Scientist: The target is a TonB C-terminal domain-containing protein from Sphingomonas: MIALLLAPLAAAGMTAPAPPSTSVGLHQWRQLAGKRLRADKVVEDSRCPMNARCVWAGRTTVKVTLRDGARSRTANVTLGEAIPFAGGRLALVSVSPERMAGAQPRRPAPYRFTFQFRRD

The starting binder is a nanobody, numbered sequentially along its chain: EVQLVESGGGLVQAGGFLRLSCELRGSTIIGYIIAWFRQAPGKEREFVAGMNVFPLYAEFVKGRFTISRDNAKSTVYLQMSSLKPEDTAIYFCARSDVSGDSTDPADYDYWGRGTQVTVSS

Predicted structure:
């Protein structure tokens, strides 16, 4: 039996670990880096529809409830930005679905929000 | 139509620096990971650095490169310092429509044409 060890390393260009992330729907709780996070509501979603042209990119802002142990607070987090929280920064890094101009689907896909946390 | 336009490449001596720019036209960078890949002759494209809100770097970068972004200009930068001859490559920027950090070129949907970086000894 030829046991040619393939070099286990396709790892040229290995990256450092990505910051912890989680995806959450509206009204759902998720853990992120030992903290708990709930997406409470969409305050604004004025993103440019992917099938249109706009003079500005728009904005998505989500109100969240954040828990760190016994401490709880609410905050607004805007897509592409981060807020201070629990000795680090909490970022909203993506929102699905994309917006579409024109006729609305009968059953629109529910929101999913992806958050990342980076300690200071 | 989404287009990625790289600039800032050139010839530089070892130990030097360059700043690469990637402008997205026809789209925002907000809510997407924008990444730099590089390809030397005869080699596969390899991840260099990527950014949505927080940066991610390939291990070989070792603090020599810094990725940053300017949302208002829809532009992502790669500040390269302490350049070495082995950094010689075509540098491409790319955008993924899927969420999550990925170093696999197959996960990227839009690509620029690339900008040449040549580091002489």
């Amino acid at each position: 039996m030829i046991a040619l060890l393939l070099a286990p390393l396709a790892a040229a260009g290995m990256t450092a670990p990505a910051p912890p992330s989680t995806s959450v729907g509206l009204h759902q709780w998720r853990q992120l880096a030992g903290k708990r996070l709930r997406a409470d509501k969409v305050v604004e979603d004025s993103r440019c529809p992917m099938n249109a042209r706009c003079v500005w990119a728009g904005r998505t802002t989500v109100k969240v409830t954040l828990r760190d142990g016994a401490r709880s607070r609410t905050a607004n987090v805007t897509l592409g930005e981060a807020i201070p929280f629990a000795g680090g920064r909490l970022a909203l890094v993506s929102v699905s679905p994309e917006r579409m101009a024109g006729a609305q689907p009968r059953r629109p896909a529910p929101y999913r929000f992806t958050f990342q946390f980076r300690r200071d | 139509e989404v287009q990625l336009v790289e600039s800032g490449g050139g010839l530089v001596q070892a130990g030097g620096f360059l700043r690469l720019s990637c402008e997205l036209r026809g789209s925002t960078i907000i809510g997407y990971i924008i990444a730099w890949f590089r390809q030397a002759p005869g080699k596969e494209r390899e991840f260099v650095a990527g950014m949505n809100v927080f940066p991610l770097y390939a291990e070989f970068v070792k603090g020599r490169f810094t990725i940053s972004r300017d949302n208002a200009k829809s532009t992502v930068y790669l500040q390269m310092s302490s350049l070495k001859p082995e950094d010689t490559a075509i540098y491409f920027c790319a955008r993924s429509d899927v969420s999550g950090d990925s170093t696999d070129p197959a996960d990227y949907d839009y690509w620029g044409r690339g900008t040449q970086v040549t580091v002489s000894s």

Where does it sit?

Colleague: Against target strands carrying G80 to A82, R89, A91 to S94, T114 and Q116 to R118, and loops carrying M14 to P19, A57, L79 and E98. Every structure and outcome here is computed, with no experiment behind it.

Scientist: I only have budget for mutants that improve binding. Does V98→I qualify?

Colleague: It doesn't; predicted binding is flat. Neither valine nor the larger isoleucine at this CDR3 position keeps steady contact with the target, so the extra carbon seems to have nothing to meet. The starting design remains the running best.

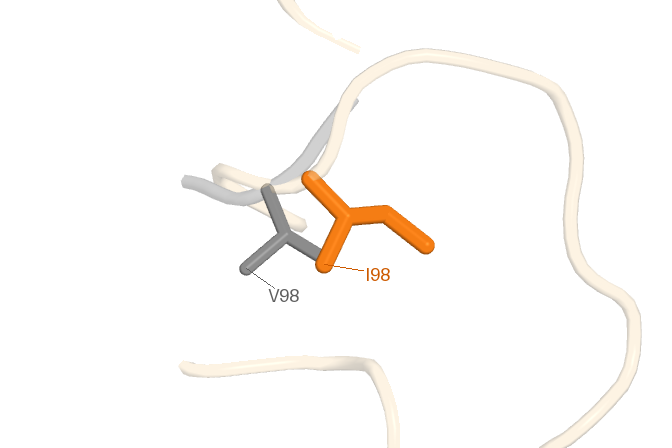
V98→I, with no target residue near enough to draw; close-ups show the old side chain in gray, the new in orange and target residues in blue. The close-ups each come from a single predicted structure, whose polar contacts are dashed; the text goes by what most predictions agree on, which may be fewer bonds.

Scientist: If I introduce I30→E, does binding go down?

Colleague: Yes, it is predicted to drop sharply. I30 in CDR1 rests against the target's L79, while the mutant has no reliable placement. A charged carboxylate is probably a poor partner for that greasy leucine. We keep I30.

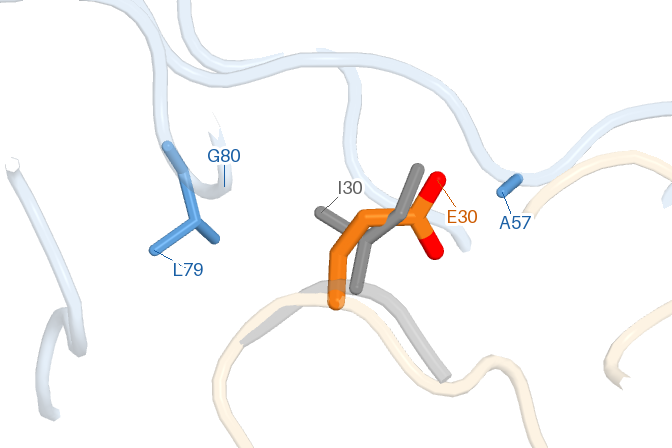
I30→E, with target residues A57, L79 and G80.

Scientist: Which direction does affinity move with S99→N?

Colleague: Nowhere much, in the prediction. S99 in CDR3 only grazes the target's S94 and T114, and asparagine hydrogen-bonds to both. Those bonds may merely repay the cost of taking polar groups out of water. The running best is unchanged.

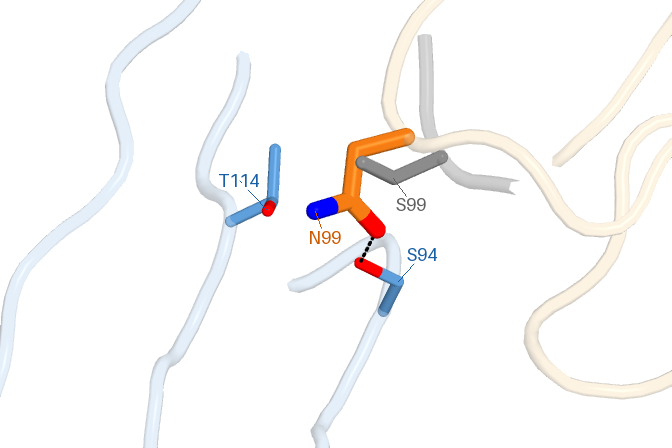
S99→N, with target residues S94 and T114.

Scientist: Is F54→L worth paying for?

Colleague: No, predicted binding falls steeply. F54 in CDR2 nestles among the target's P19, R89, A91, Q116 and R118, and with leucine the complex becomes uncertain. Leucine is hydrophobic too, but lacks the broad, flat face that likely suits proline and long arginine side chains. F54 stays.

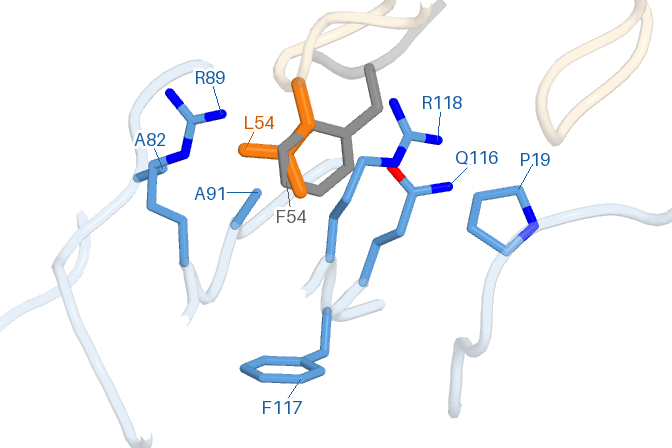
F54→L, with target residues including P19, R89, A91, Q116 and R118.

Scientist: Does N52→M lower binding?

Colleague: Yes, by a lot in the prediction. N52 in CDR2 lies against the target's V93 and hydrogen-bonds to its backbone. Methionine's side chain cannot supply that bond, which may be why this mutant has no dependable pose. We keep N52.

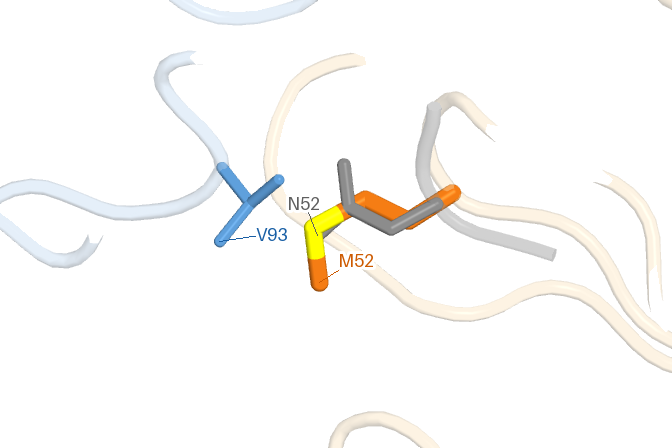
N52→M, with target residue V93.

Scientist: Which way does affinity go with G31→R and D101→T together?

Colleague: Downward, as modelled. G31 in CDR1 skims the target's L79, V93 and S94, while D101 in CDR3 touches A18 and hydrogen-bonds to Q116. The mutant's placement is uncertain. Arginine might crowd the interface, or threonine might lose the bond; the pair cannot tell us which. Neither is kept.

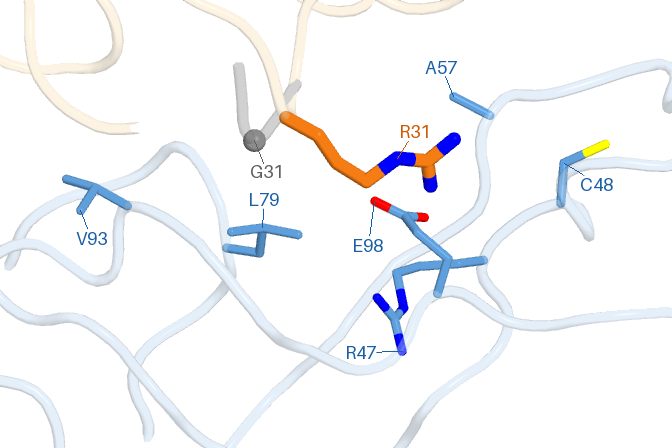
G31→R from the double mutant, with target residues including L79, V93 and E98.

Scientist: Does T103→A earn a place in the budget?

Colleague: It doesn't; expected binding is about the same. Either residue at this CDR3 position leans on the target's T15, so the hydroxyl looks dispensable. The binder's F54 also picks up the target's A82, without evident benefit. The starting design stands.

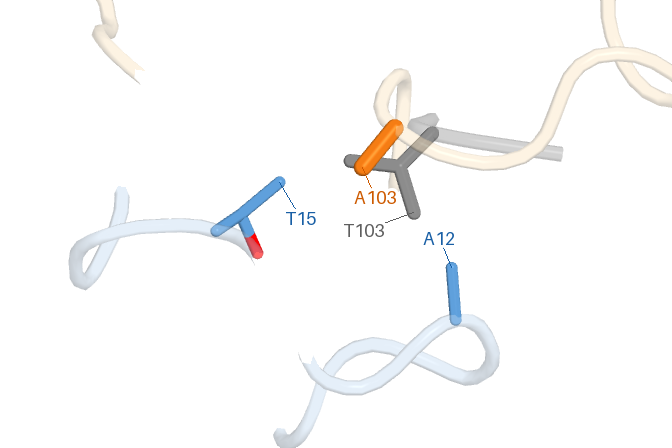
T103→A, with target residues A12 and T15.

Scientist: And with F54→I, does binding go down?

Colleague: Yes, the predicted drop is large. The ring's contacts around the target's P19, R89 and R118 give way to an unresolved pose. Isoleucine fares like leucine, suggesting that hydrophobicity alone cannot replace the ring's size and shape. F54 stays.

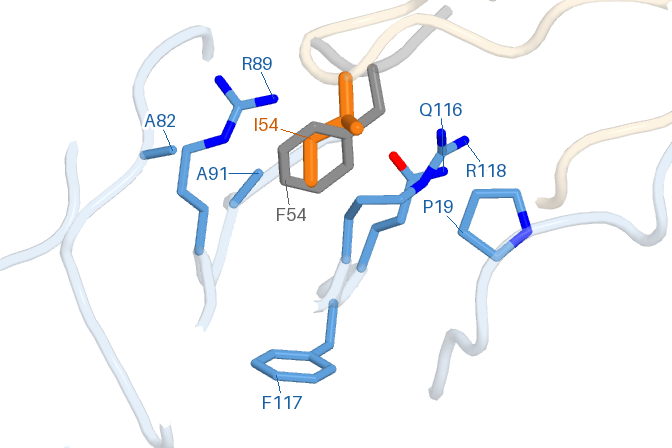
F54→I, with target residues including P19, R89, A91, Q116 and R118.

Scientist: Where does affinity move with Y32→R plus D104→N?

Colleague: Upward, in the prediction. Y32 in CDR1 hydrogen-bonds to the target's E98, and arginine turns that into a salt bridge. Position 104 in CDR3 has no lasting target contact either way. Charge pairing is a plausible cause, though this mutant alone cannot divide the credit. Both mutations enter the running best.

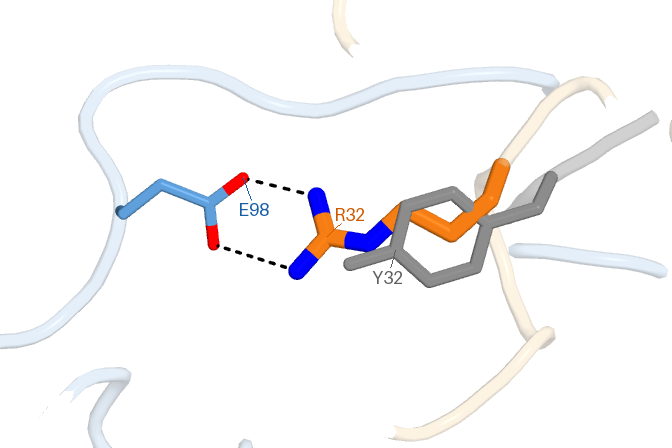
Y32→R from the double mutant, with target residue E98.

Scientist: On that background, does I33→L qualify for the budget?

Colleague: It qualifies; predicted binding goes up. Neither side chain at this CDR1 position touches the target steadily, so the contacts don't explain the gain. Different branching might help the binder's loops settle, but that is conjecture. L33 joins the running best.

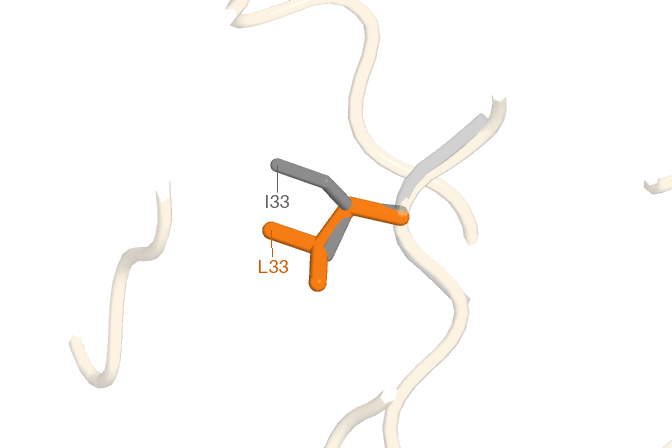
I33→L, with no target residue near enough to draw.

Scientist: If I combine F54→S and E59→M, does binding drop?

Colleague: Yes, heavily, as computed. In the running best, F54 contacts the target's P19, A82, R89, A91 and Q116 to R118, while E59 in CDR2 lies against G13 and M14. The mutant cannot be placed with confidence. Given the other mutations at 54, losing the ring is the natural suspect, but E59→M may contribute. Neither goes forward.

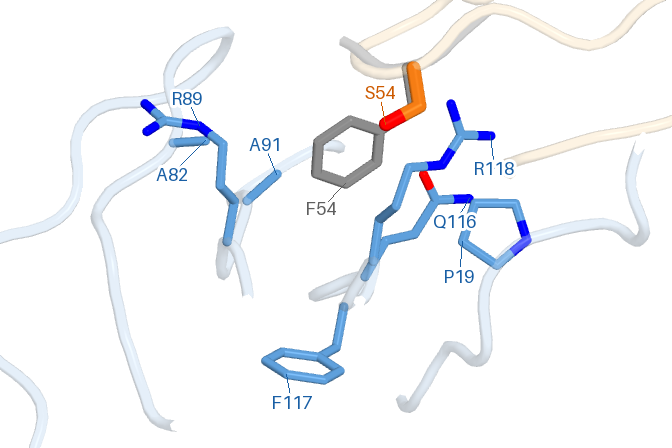
F54→S, with the double mutant laid onto the earlier design's pose, near target residues including P19, R89, Q116 and R118.

Scientist: Which direction does V53→A take affinity?

Colleague: Far downward, by prediction. V53 in CDR2 fits against the target's G80, A91 and V93, whereas alanine only brushes A91 and V93. Such small target residues probably need the binder to supply the bulk, and alanine would leave a gap. We keep V53.

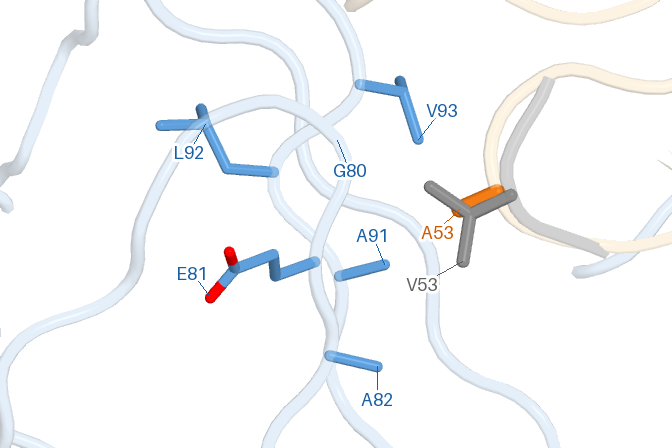
V53→A, with target residues including G80, A91 and V93.

Scientist: Would R32→Y be worth the budget?

Colleague: It wouldn't; predicted binding goes down. The salt bridge with the target's E98 reverts to a hydrogen bond. Because the binder's L33 and N104 stay in place, this isolates arginine's advantage over tyrosine, most likely its positive charge. It leaves the value of N104 unknown. R32 stays.

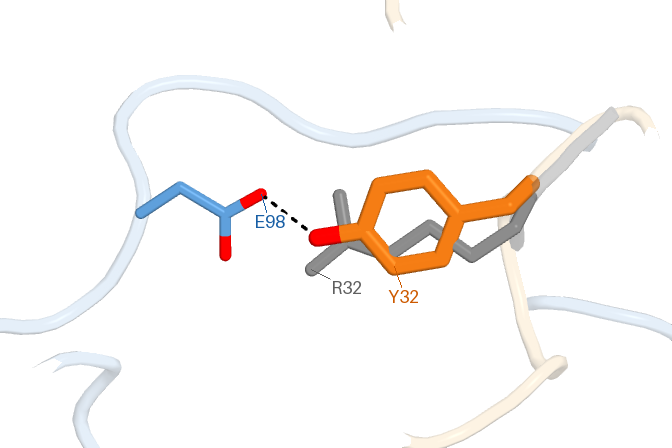
R32→Y, with target residue E98.

Scientist: If I introduce S99→P, does binding go down?

Colleague: No, it is predicted to go up. In the running best, S99 already rests on the target's T114, and proline does too. With the partner unchanged, I would guess that proline's ring steadies CDR3 in a useful shape, something asparagine would not offer. P99 is carried forward.

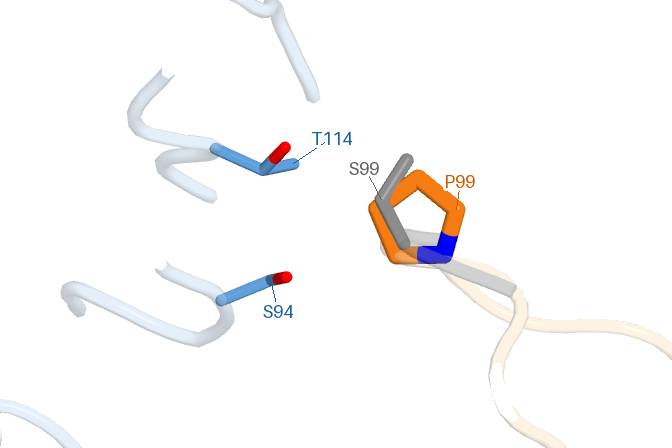
S99→P, with target residues S94 and T114.

Scientist: Which way does affinity move with N52→S and G100→S?

Colleague: Sharply downward, as modelled. Serine at 52 still touches the target's V93 but loses the backbone hydrogen bond. In CDR3, G100's faint contact with the target's Q116 disappears. The missing bond fits the methionine result, although replacing a flexible glycine beside P99 could also strain the loop. Neither mutation is kept.

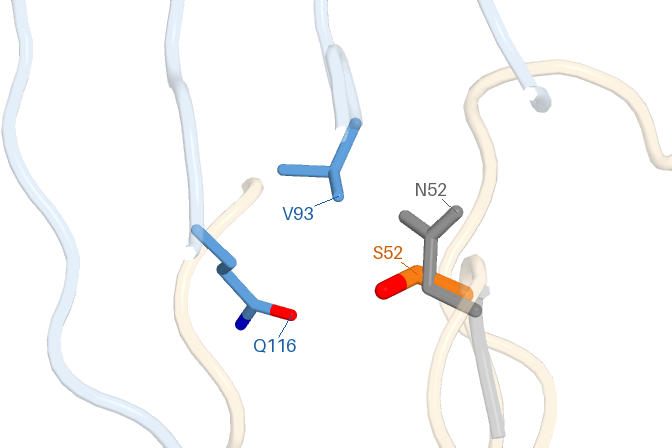
N52→S from the double mutant, with target residues V93 and Q116.

Scientist: So which design is best overall?

Colleague: The one carrying Y32→R, I33→L, S99→P and D104→N. Its predicted binding is far better than the start's, and its interface is modelled with confidence: EVQLVESGGGLVQAGGFLRLSCELRGSTIIGRLIAWFRQAPGKEREFVAGMNVFPLYAEFVKGRFTISRDNAKSTVYLQMSSLKPEDTAIYFCARSDVPGDSTNPADYDYWGRGTQVTVSS

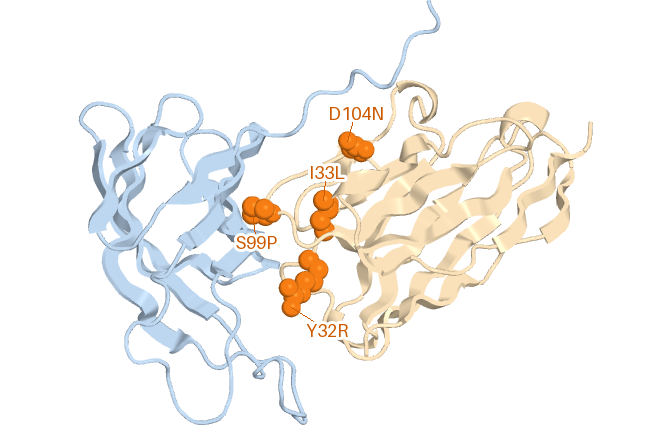
The whole final complex, with the target in pale blue, the binder in pale orange and side chains that differ from the start as orange spheres.

Scientist: What does this target want from a binder?

Colleague: The predictions favor a close-fitting CDR2: asparagine at 52 to bond with the target's V93 backbone, valine's bulk at 53 against G80, A91 and V93, and an aromatic ring at 54 among P19, R89 and R118. In CDR1, they favor hydrophobic isoleucine at 30 against the target's L79, positive arginine at 32 opposite E98, and leucine at 33 for reasons that remain unclear. In CDR3, they favor proline at 99 beside the target's T114. The binder's D101 retains its bond to the target's Q116, though its importance is never isolated.

They argue against a negative charge at 30, a smaller side chain at 53, losing the ring at 54, or giving up the backbone bond at 52. Extra hydrogen bonds are no guarantee either, since those from asparagine at 99 bring no predicted gain.